# Recognizing a helical surface on 3-dehydroquinate dehydratase

A surface that mixes hydrocarbon with charge poses a double problem for a binder, which must cover the nonpolar side chains closely without stranding polar groups away from water. The site considered here, on 3-dehydroquinate dehydratase from Halobacteria, is of this kind: largely helical, with leucine, valine and proline lying among aspartates, arginines and tyrosines.

Target sequence: MSLEFDSFTLAAATADLSEEPRAREHADCVEFRMDLATESLTALASYTGELPIVATNRTDREGGAGGEESDERRLDDLARAAEFDSVGAIDIELAALESGAAETTAAHARDHGASVIASAHDFEGIPDTDGMRELLDRATEHGEVGKLAVSATDPGDVLALLSVTDELAGEGKRVATMAMGEAGRHSRAVAPIYGSRIGYAPVDPANATAPGQYDLATLRELVERLR

Starting design, a minibinder of 83 residues: SIDFDVSGLSSEEKKKVIFALVMRRAYRRGNVDDAIEAGQILFGEDLFSEAVLERFRSDPNFADDFYQLLADGDYDEAFALLR

Computed backbone of the complex, before any changes:
């Protein structure tokens, strides 16, 4: 099940792949948060859903549950996740790609036909426009999609993020951008019309995976109305 | 591109800029009514008066006129259109 991100893709986030039937009506793929799951590789082996999977094993340094002491295992588990036909992409932190720690994982995923999403998160705020451009340029050098999540406290932060999104998409780069937090919530529906390739919403609204997410049906509706 | 100096604008004025940019693209794509409904969900039903919303619905140049004033740096004139 390949994921090319050649158009906007709505990912339904979950730690429980048995929830996939609830996402089918509205999502284009499932983001499986392996860092939040029990027995993640067993769950992938048992998966019989219709939607392709983005496998994510998020470090606690970028908002997940994976401790630093488990970094090698997290990346090994991602490489193994990419061996399943249902996994069309994996998400690897840009820092791990740039350090070389994820080089083998990325190569292994590509050998099995999975795309790499190179991701960066700023939970403290938003870099200036040049900083965001530079991060996304580096992310798109390392991944088939460069992903940046920032934290907004003001609608001006969203305007800056949309400007960078529009510029890089216009250069032919595949980017995914979102502003976390209540002040940036609307960016999750607006960024796609400026070329953002991936949006996220939880399968179960009670289990949101990032601040300021819409529920899945609401985000699908908003994106469709703006398309 | 979206390259406005918004540092002197209020939070409400910045939301109006984002909504108006969405509306500008909606005219090009032919989905104006859907875009207004989405914008009201995203930014609140009271961001614009009904008279201003009717201008967005009925005047194909309204969003472009606002955008052009912003692009020219004529912010006072731009926001006067939205009062």
């Amino acid at each position: 099940m390949s994921l090319e991100f050649d158009s906007f893709t709505l990912a339904a986030a979950t730690a429980d792949l048995s929830e996939e039937p609830r996402a089918r009506e509205h999502a284009d793929c499932v983001e499986f948060r392996m860092d939040l799951a029990t027995e993640s590789l067993t769950a992938l082996a048992s998966y019989t859903g219709e939607l392709p999977i983005v496998a994510t094993n998020r470090t606690d340094r970028e908002g997940g549950a994976g401790g630093e002491e488990s970094d090698e295992r997290r990346l090994d588990d991602l490489a193994r996740a990419a061996e399943f036909d249902s996994v069309g992409a994996i998400d690897i932190e840009l820092a791990a790609l740039e350090s070389g720690a994820a080089e083998t994982t990325a190569a292994h995923a590509r050998d099995h036909g999975a795309s790499v999403i190179a991701s960066a998160h700023d939970f403290e705020g938003i870099p200036d426009t040049d900083g965001m451009r530079e991060l996304l340029d580096r992310a798109t050098e390392h991944g088939e999609v460069g992903k940046l999540a920032v934290s907004a406290t003001d609608p001006g932060d969203v305007l800056a993020l949309l400007s960078v999104t529009d510029e890089l998409a216009g250069e032919g780069k595949r980017v995914a951008t979102m502003a976390m937090g209540e002040a940036g919530r609307h960016s999750r529906a607006v960024a796609p019309i400026y070329g953002s390739r991936i949006g996220y919403a939880p399968v179960d609204p009670a289990n949101a995976t990032a601040p300021g997410q819409y529920d899945l049906a609401t985000l699908r509706e908003l994106v469709e109305r703006l398309r | 591109s979206i390259d406005f100096d918004v540092s002197g604008l209020s939070s409400e004025e910045k939301k109006k800029v984002i909504f108006a940019l969405v509306m500008r693209r909606a005219y090009r794509r032919g989905n104006v009514d859907d875009a207004i409904e989405a914008g009201q969900i995203l930014f609140g039903e009271d961001l614009f008066s009904e008279a201003v919303l009717e201008r967005f619905r009925s005047d194909p140049n309204f969003a472009d006129d606002f955008y052009q004033l912003l692009a020219d740096g004529d912010y006072d004139e731009a926001f006067a259109l939205l009062r």

Nothing here rests on binding measurements; every structure and every outcome is a computed prediction.

The binder's first helix runs from target P155 past V190 and I193 toward the C-terminal R227. Its second helix lies against target H186, L222, R225 and L226. Each variant makes one substitution in the binder and is compared with the working design, the best one up to that point.

## Helix 2 and the target's C-terminal helix

When E37→D is introduced, the predicted complex is about as tight as before. Binder E37 lies against target R225 and forms a salt bridge with it. Aspartate, shorter by a methylene group, gives up the packing but keeps the ion pair, so the extra length appears dispensable. The working design retains E37.

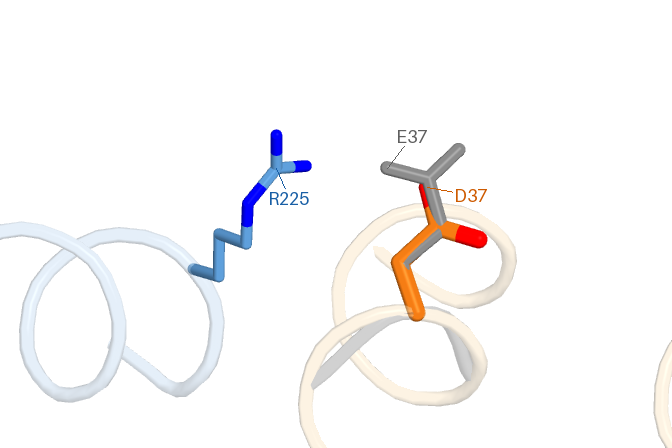
E37→D beside target R225, with the old side chain in gray, the new one in orange and the target in blue. Dashes in these pictures mark polar contacts in a single prediction; only those that persist from model to model count as bonds in the text.

Per the model, L42→P probably impairs recognition of the target severely. Binder L42 nestles among target H186, A189, Y214 and L222, whereas proline reaches only H186. Proline also lacks the amide hydrogen that a helical hydrogen bond requires, so lost nonpolar contact and a disturbed helix may both contribute. L42 stays.

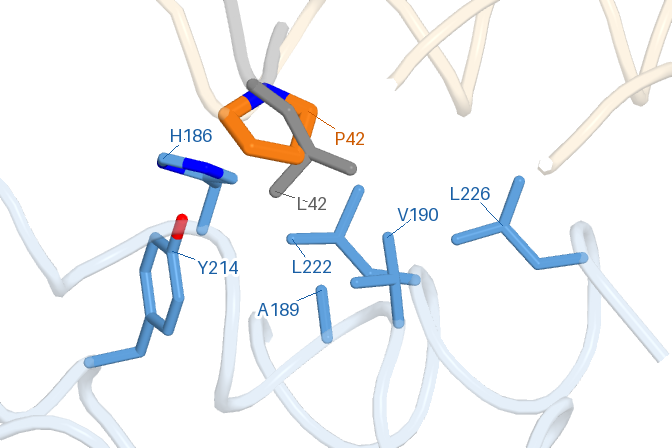
L42→P among target H186, A189, V190, Y214, L222 and L226.

The A35→G variant should bind less tightly than the working design, which keeps its alanine. Binder A35 only grazes target R225 and L226, and glycine retains just the slight contact with L226. So small a loss hardly explains the result. Glycine's flexibility, which tends to destabilize helices, may matter more.

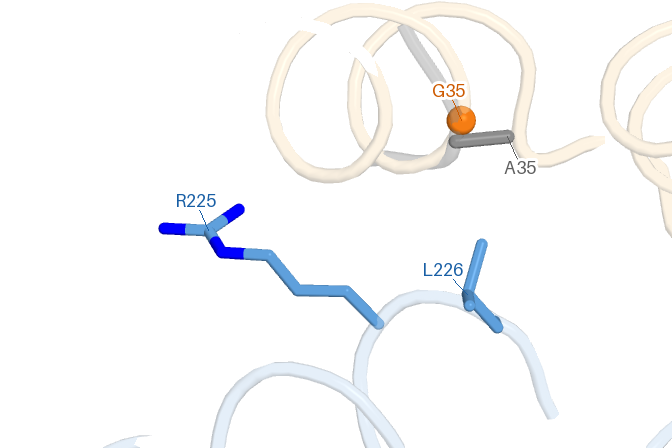
A35→G near target R225 and L226.

## Around P155, R225 and S163

In the S11→L variant, predicted recognition is far poorer, and the substitution is dropped. Serine and leucine at this position in binder helix 1 both touch target P155, but with leucine present, binder L42 loses contact with target Y214. The larger side chain may alter how the binder sits, at a cost to packing some distance away.

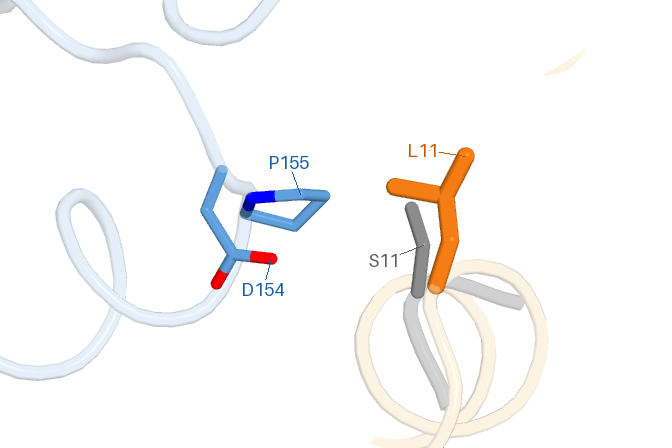
S11→L beside target D154 and P155.

With E37→Q, the modelled complex is essentially no different in strength, and E37 remains. Glutamine still lies against target R225 and replaces the salt bridge with a hydrogen bond. Taken with the aspartate variant, this suggests that position 37 can meet the arginine with either a charged or a neutral polar group.

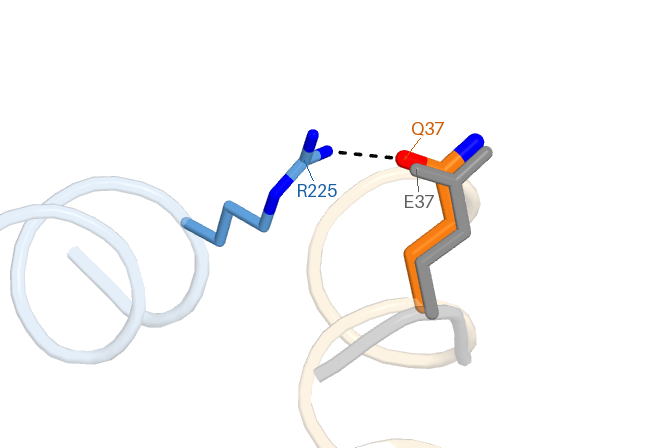
E37→Q beside target R225.

According to the model, D3→H probably leaves recognition intact. D3, in the binder's N-terminal loop, brushes target S163, and histidine forms a hydrogen bond to that serine. A new hydrogen bond near solvent often merely replaces one to water, which may be why no advantage appears. The working design keeps D3.

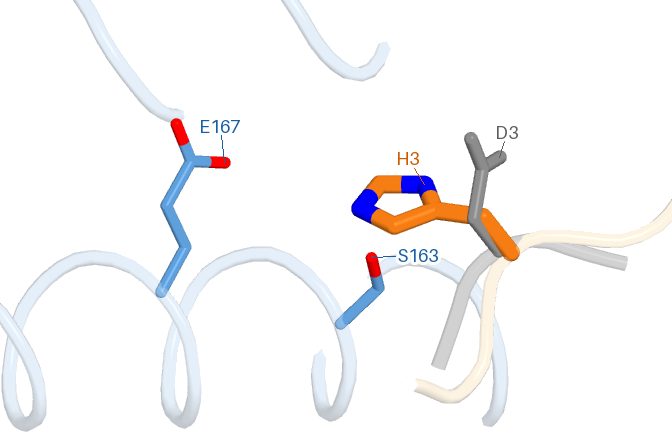
D3→H near target S163 and E167.

## Helix 2 at H186 and R225

The F43→H variant is expected to bind less tightly than the working design and is set aside. Binder F43 rests against target H186, and so does the histidine that replaces it, so the contacts alone do not account for the decline. Imidazole is smaller and more polar than a phenyl ring, and plausibly makes a poorer neighbor for the nonpolar packing around binder L42.

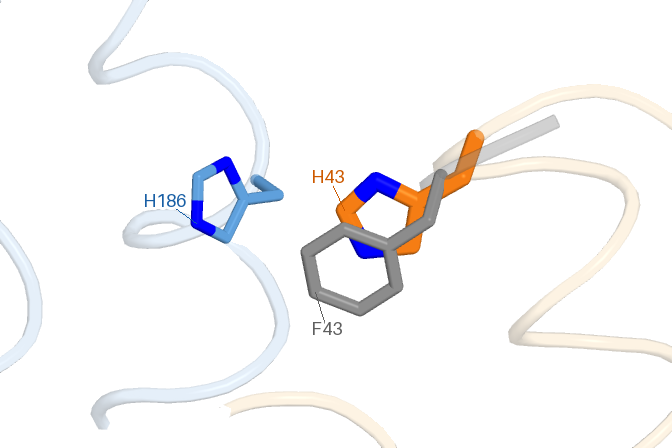
F43→H against target H186.

In the D34→Y variant, computed recognition is poorer, so D34 stays. The binder's aspartate both touches target R225 and pairs with its charge. Tyrosine preserves the touch but not the salt bridge. Although aromatic rings can interact favorably with arginine, this one apparently does not make up for the small, charged side chain it replaces.

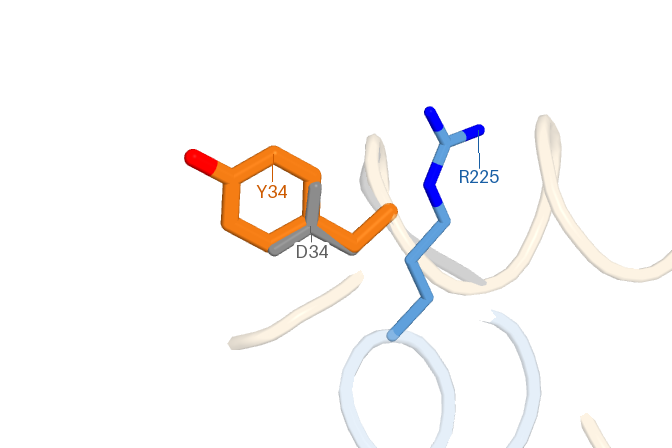
D34→Y beside target R225.

## The start of helix 1

When S11→A is introduced, the predicted complex is about equally tight, and serine is retained. Alanine maintains the contact with target P155 without a hydroxyl group. Since alanine is tolerated and leucine is not, small size seems to matter more than polarity at binder position 11.

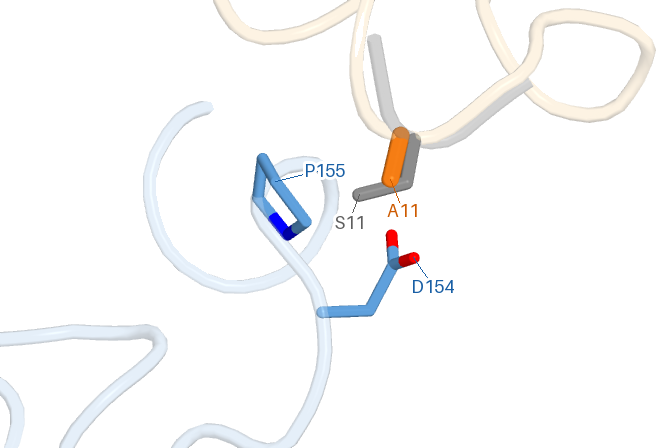
S11→A beside target D154 and P155.

The model indicates that K14→E probably impairs recognition greatly, and it is not adopted. Binder K14 lies along target D154, P155 and G156, with its ammonium group paired to D154. With glutamate these contacts disappear, the binder shifts on the target, and residue 14 ends up against target H186. Repulsion from D154 is a reasonable explanation for the move.

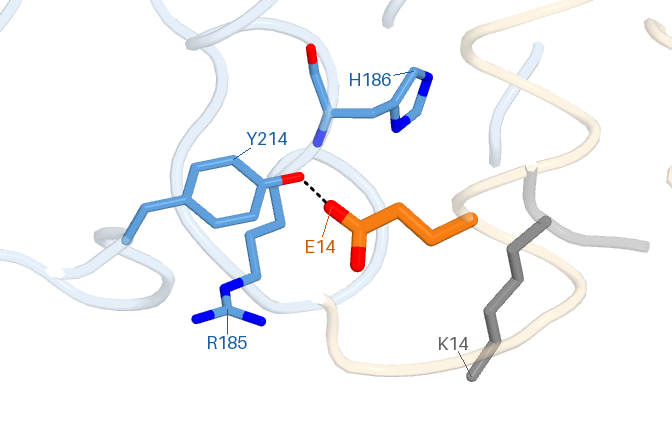
K14→E with target R185, H186 and Y214, the old binder laid onto the new pose.

The K14→L variant should bind much less tightly than the working design, which keeps K14. Leucine still touches target P155 and G156, but loses all contact with D154, including the salt bridge. Because a neutral residue is also very costly, repulsion cannot be the whole story at this position. The common factor is loss of the pairing with D154.

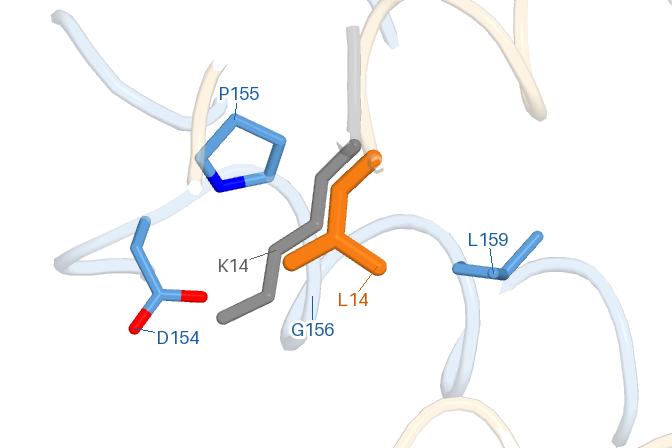
K14→L with target D154, P155, G156 and L159.

## Contacts from L222 to R227

In the A38→L variant, recognition is predicted to be far poorer, and alanine is kept. Binder A38 sits against target R225 and L226, and leucine extends the contact to L222. Meanwhile, binder I41 loses target L222 and binder L42 loses target Y214. The added bulk seems to act as a wedge, gaining contact for itself while displacing its neighbors.

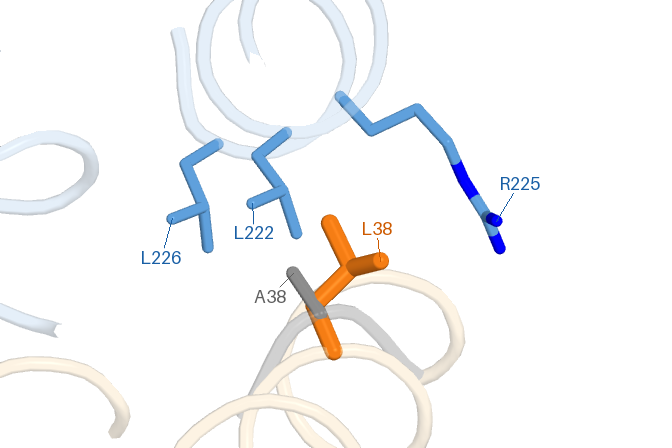
A38→L against target L222, R225 and L226.

Introducing R29→H leaves the modelled complex about as tight as before. Binder R29, in helix 1, lies against target R227 and hydrogen-bonds to its backbone, whereas histidine makes only glancing contact. Binder N31 also loses its hydrogen bonds to the backbone of target R225 and R227. This network at the chain terminus evidently contributes little on balance, perhaps because water competes well there. R29 remains.

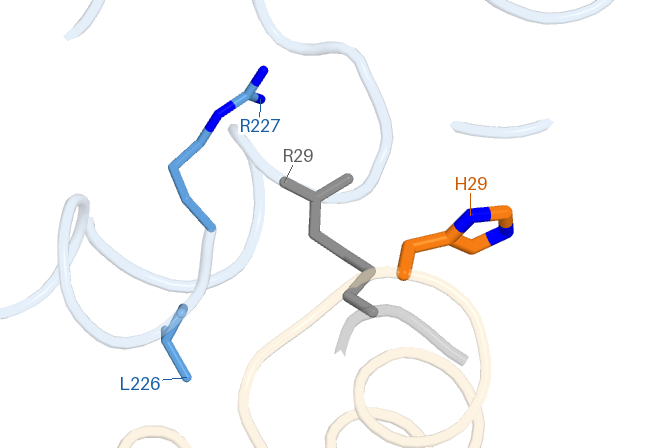
R29→H near target L226 and R227.

## Side chains facing P155 and L226

Per the model, K15→L probably enhances recognition of the target, and the variant becomes the working design. Lysine and leucine at binder position 15 both contact target P155, so no new partner explains the gain. One inference is that a compact, nonpolar side chain suits the proline ring better than a flexible, charged one. Unlike neighboring K14, this lysine has no salt bridge with the target to lose.

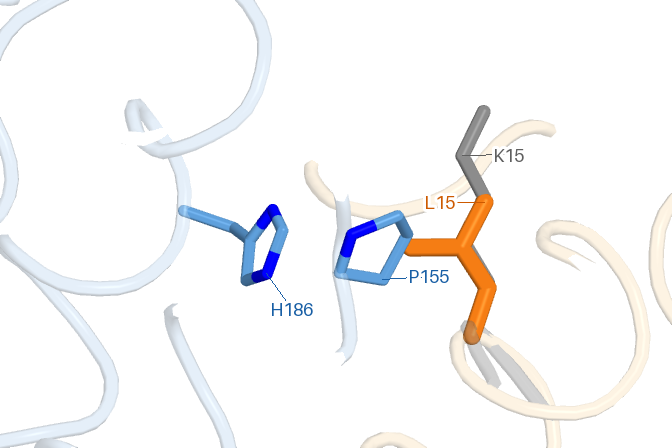
K15→L with target P155 and H186.

The A38→E variant should bind less tightly than the working design, which now carries L15, and is not retained. Glutamate keeps alanine's contacts with target R225 and L226, reaches L222 and forms a salt bridge with R225, but it also comes close to the like charge of target E221. Elsewhere, binder K14 gains contact with target L159, and the backbone of binder L21 hydrogen-bonds to target Y194.

As with leucine at position 38, however, binder I41 parts from target L222 and binder L42 from target Y214. The same losses with chemically different side chains point to size as the shared problem. The salt bridge may be why glutamate is the less costly of the two.

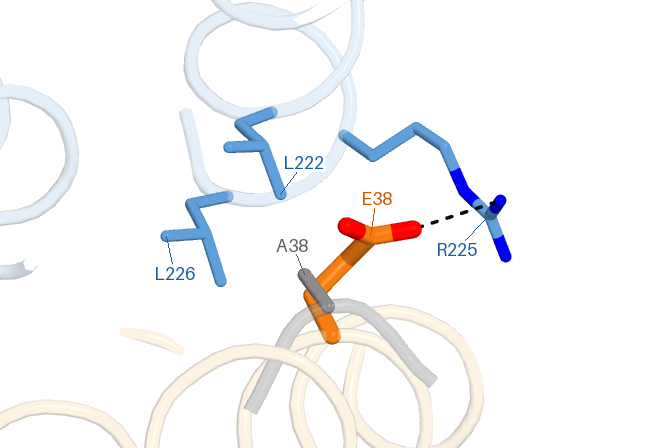
A38→E against target L222, R225 and L226.

## Helix 4

In the F66→H variant, predicted recognition is better, and the substitution joins L15 in the working design. Neither phenylalanine nor histidine at this position in binder helix 4 makes a lasting contact with the target. The backbone of binder L21 gains a hydrogen bond to target Y194, while binder V17 loses target L159 and binder I18 loses target H186. An indirect adjustment of helix 1 is possible, but these mixed changes do not establish the cause.

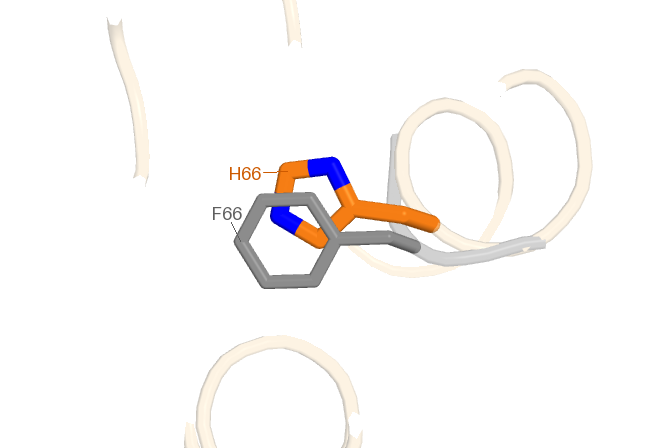
F66→H, with no target residue close enough to be drawn.

## The interface as a whole

The best design overall carries K15→L/F66→H. It is predicted to bind better than the starting design, and its interface is modelled with confidence.

Final design: SIDFDVSGLSSEEKLKVIFALVMRRAYRRGNVDDAIEAGQILFGEDLFSEAVLERFRSDPNFADDHYQLLADGDYDEAFALLR

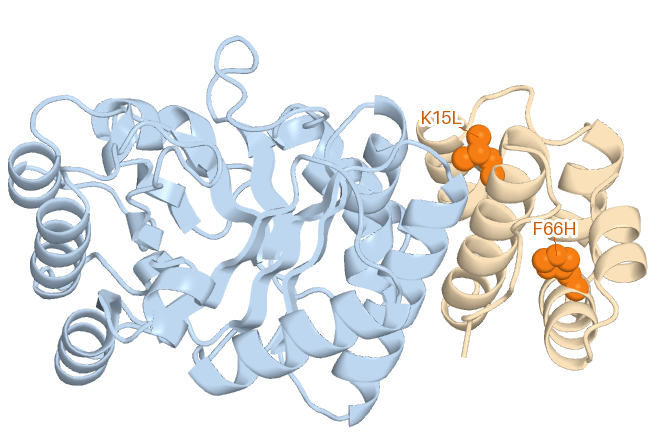
The whole final complex, with the target in pale blue, the binder in pale orange and the side chains that differ from the start as orange spheres.

The predictions favor a binder that pairs with target D154 and fits closely into the nonpolar surface around A189, Y214 and L222. On the binder, this means lysine at 14 and leucine at 42, supported by phenylalanine at 43 against target H186. Leucine is preferred to lysine at 15, beside target P155. Histidine is preferred to phenylalanine at 66, for reasons that remain unclear. Binder I2, V6, I18, V22, R25 and I41 also line the modelled interface, but no variant tests their individual importance.

Small residues are favored where the fit seems close: serine or alanine at binder position 11, and alanine at 35 and 38. Facing target R225, aspartate is preferred to tyrosine at 34, although its salt bridge is absent from the final model, while 37 accepts glutamate, aspartate or glutamine. Positions 3 and 29 both tolerate histidine.

The predictions argue against bulk at 11 or 38, proline at 42, glycine at 35, histidine at 43, and loss of the positive charge at 14. On this surface, an added contact is a poor bargain if it unseats the packing around it.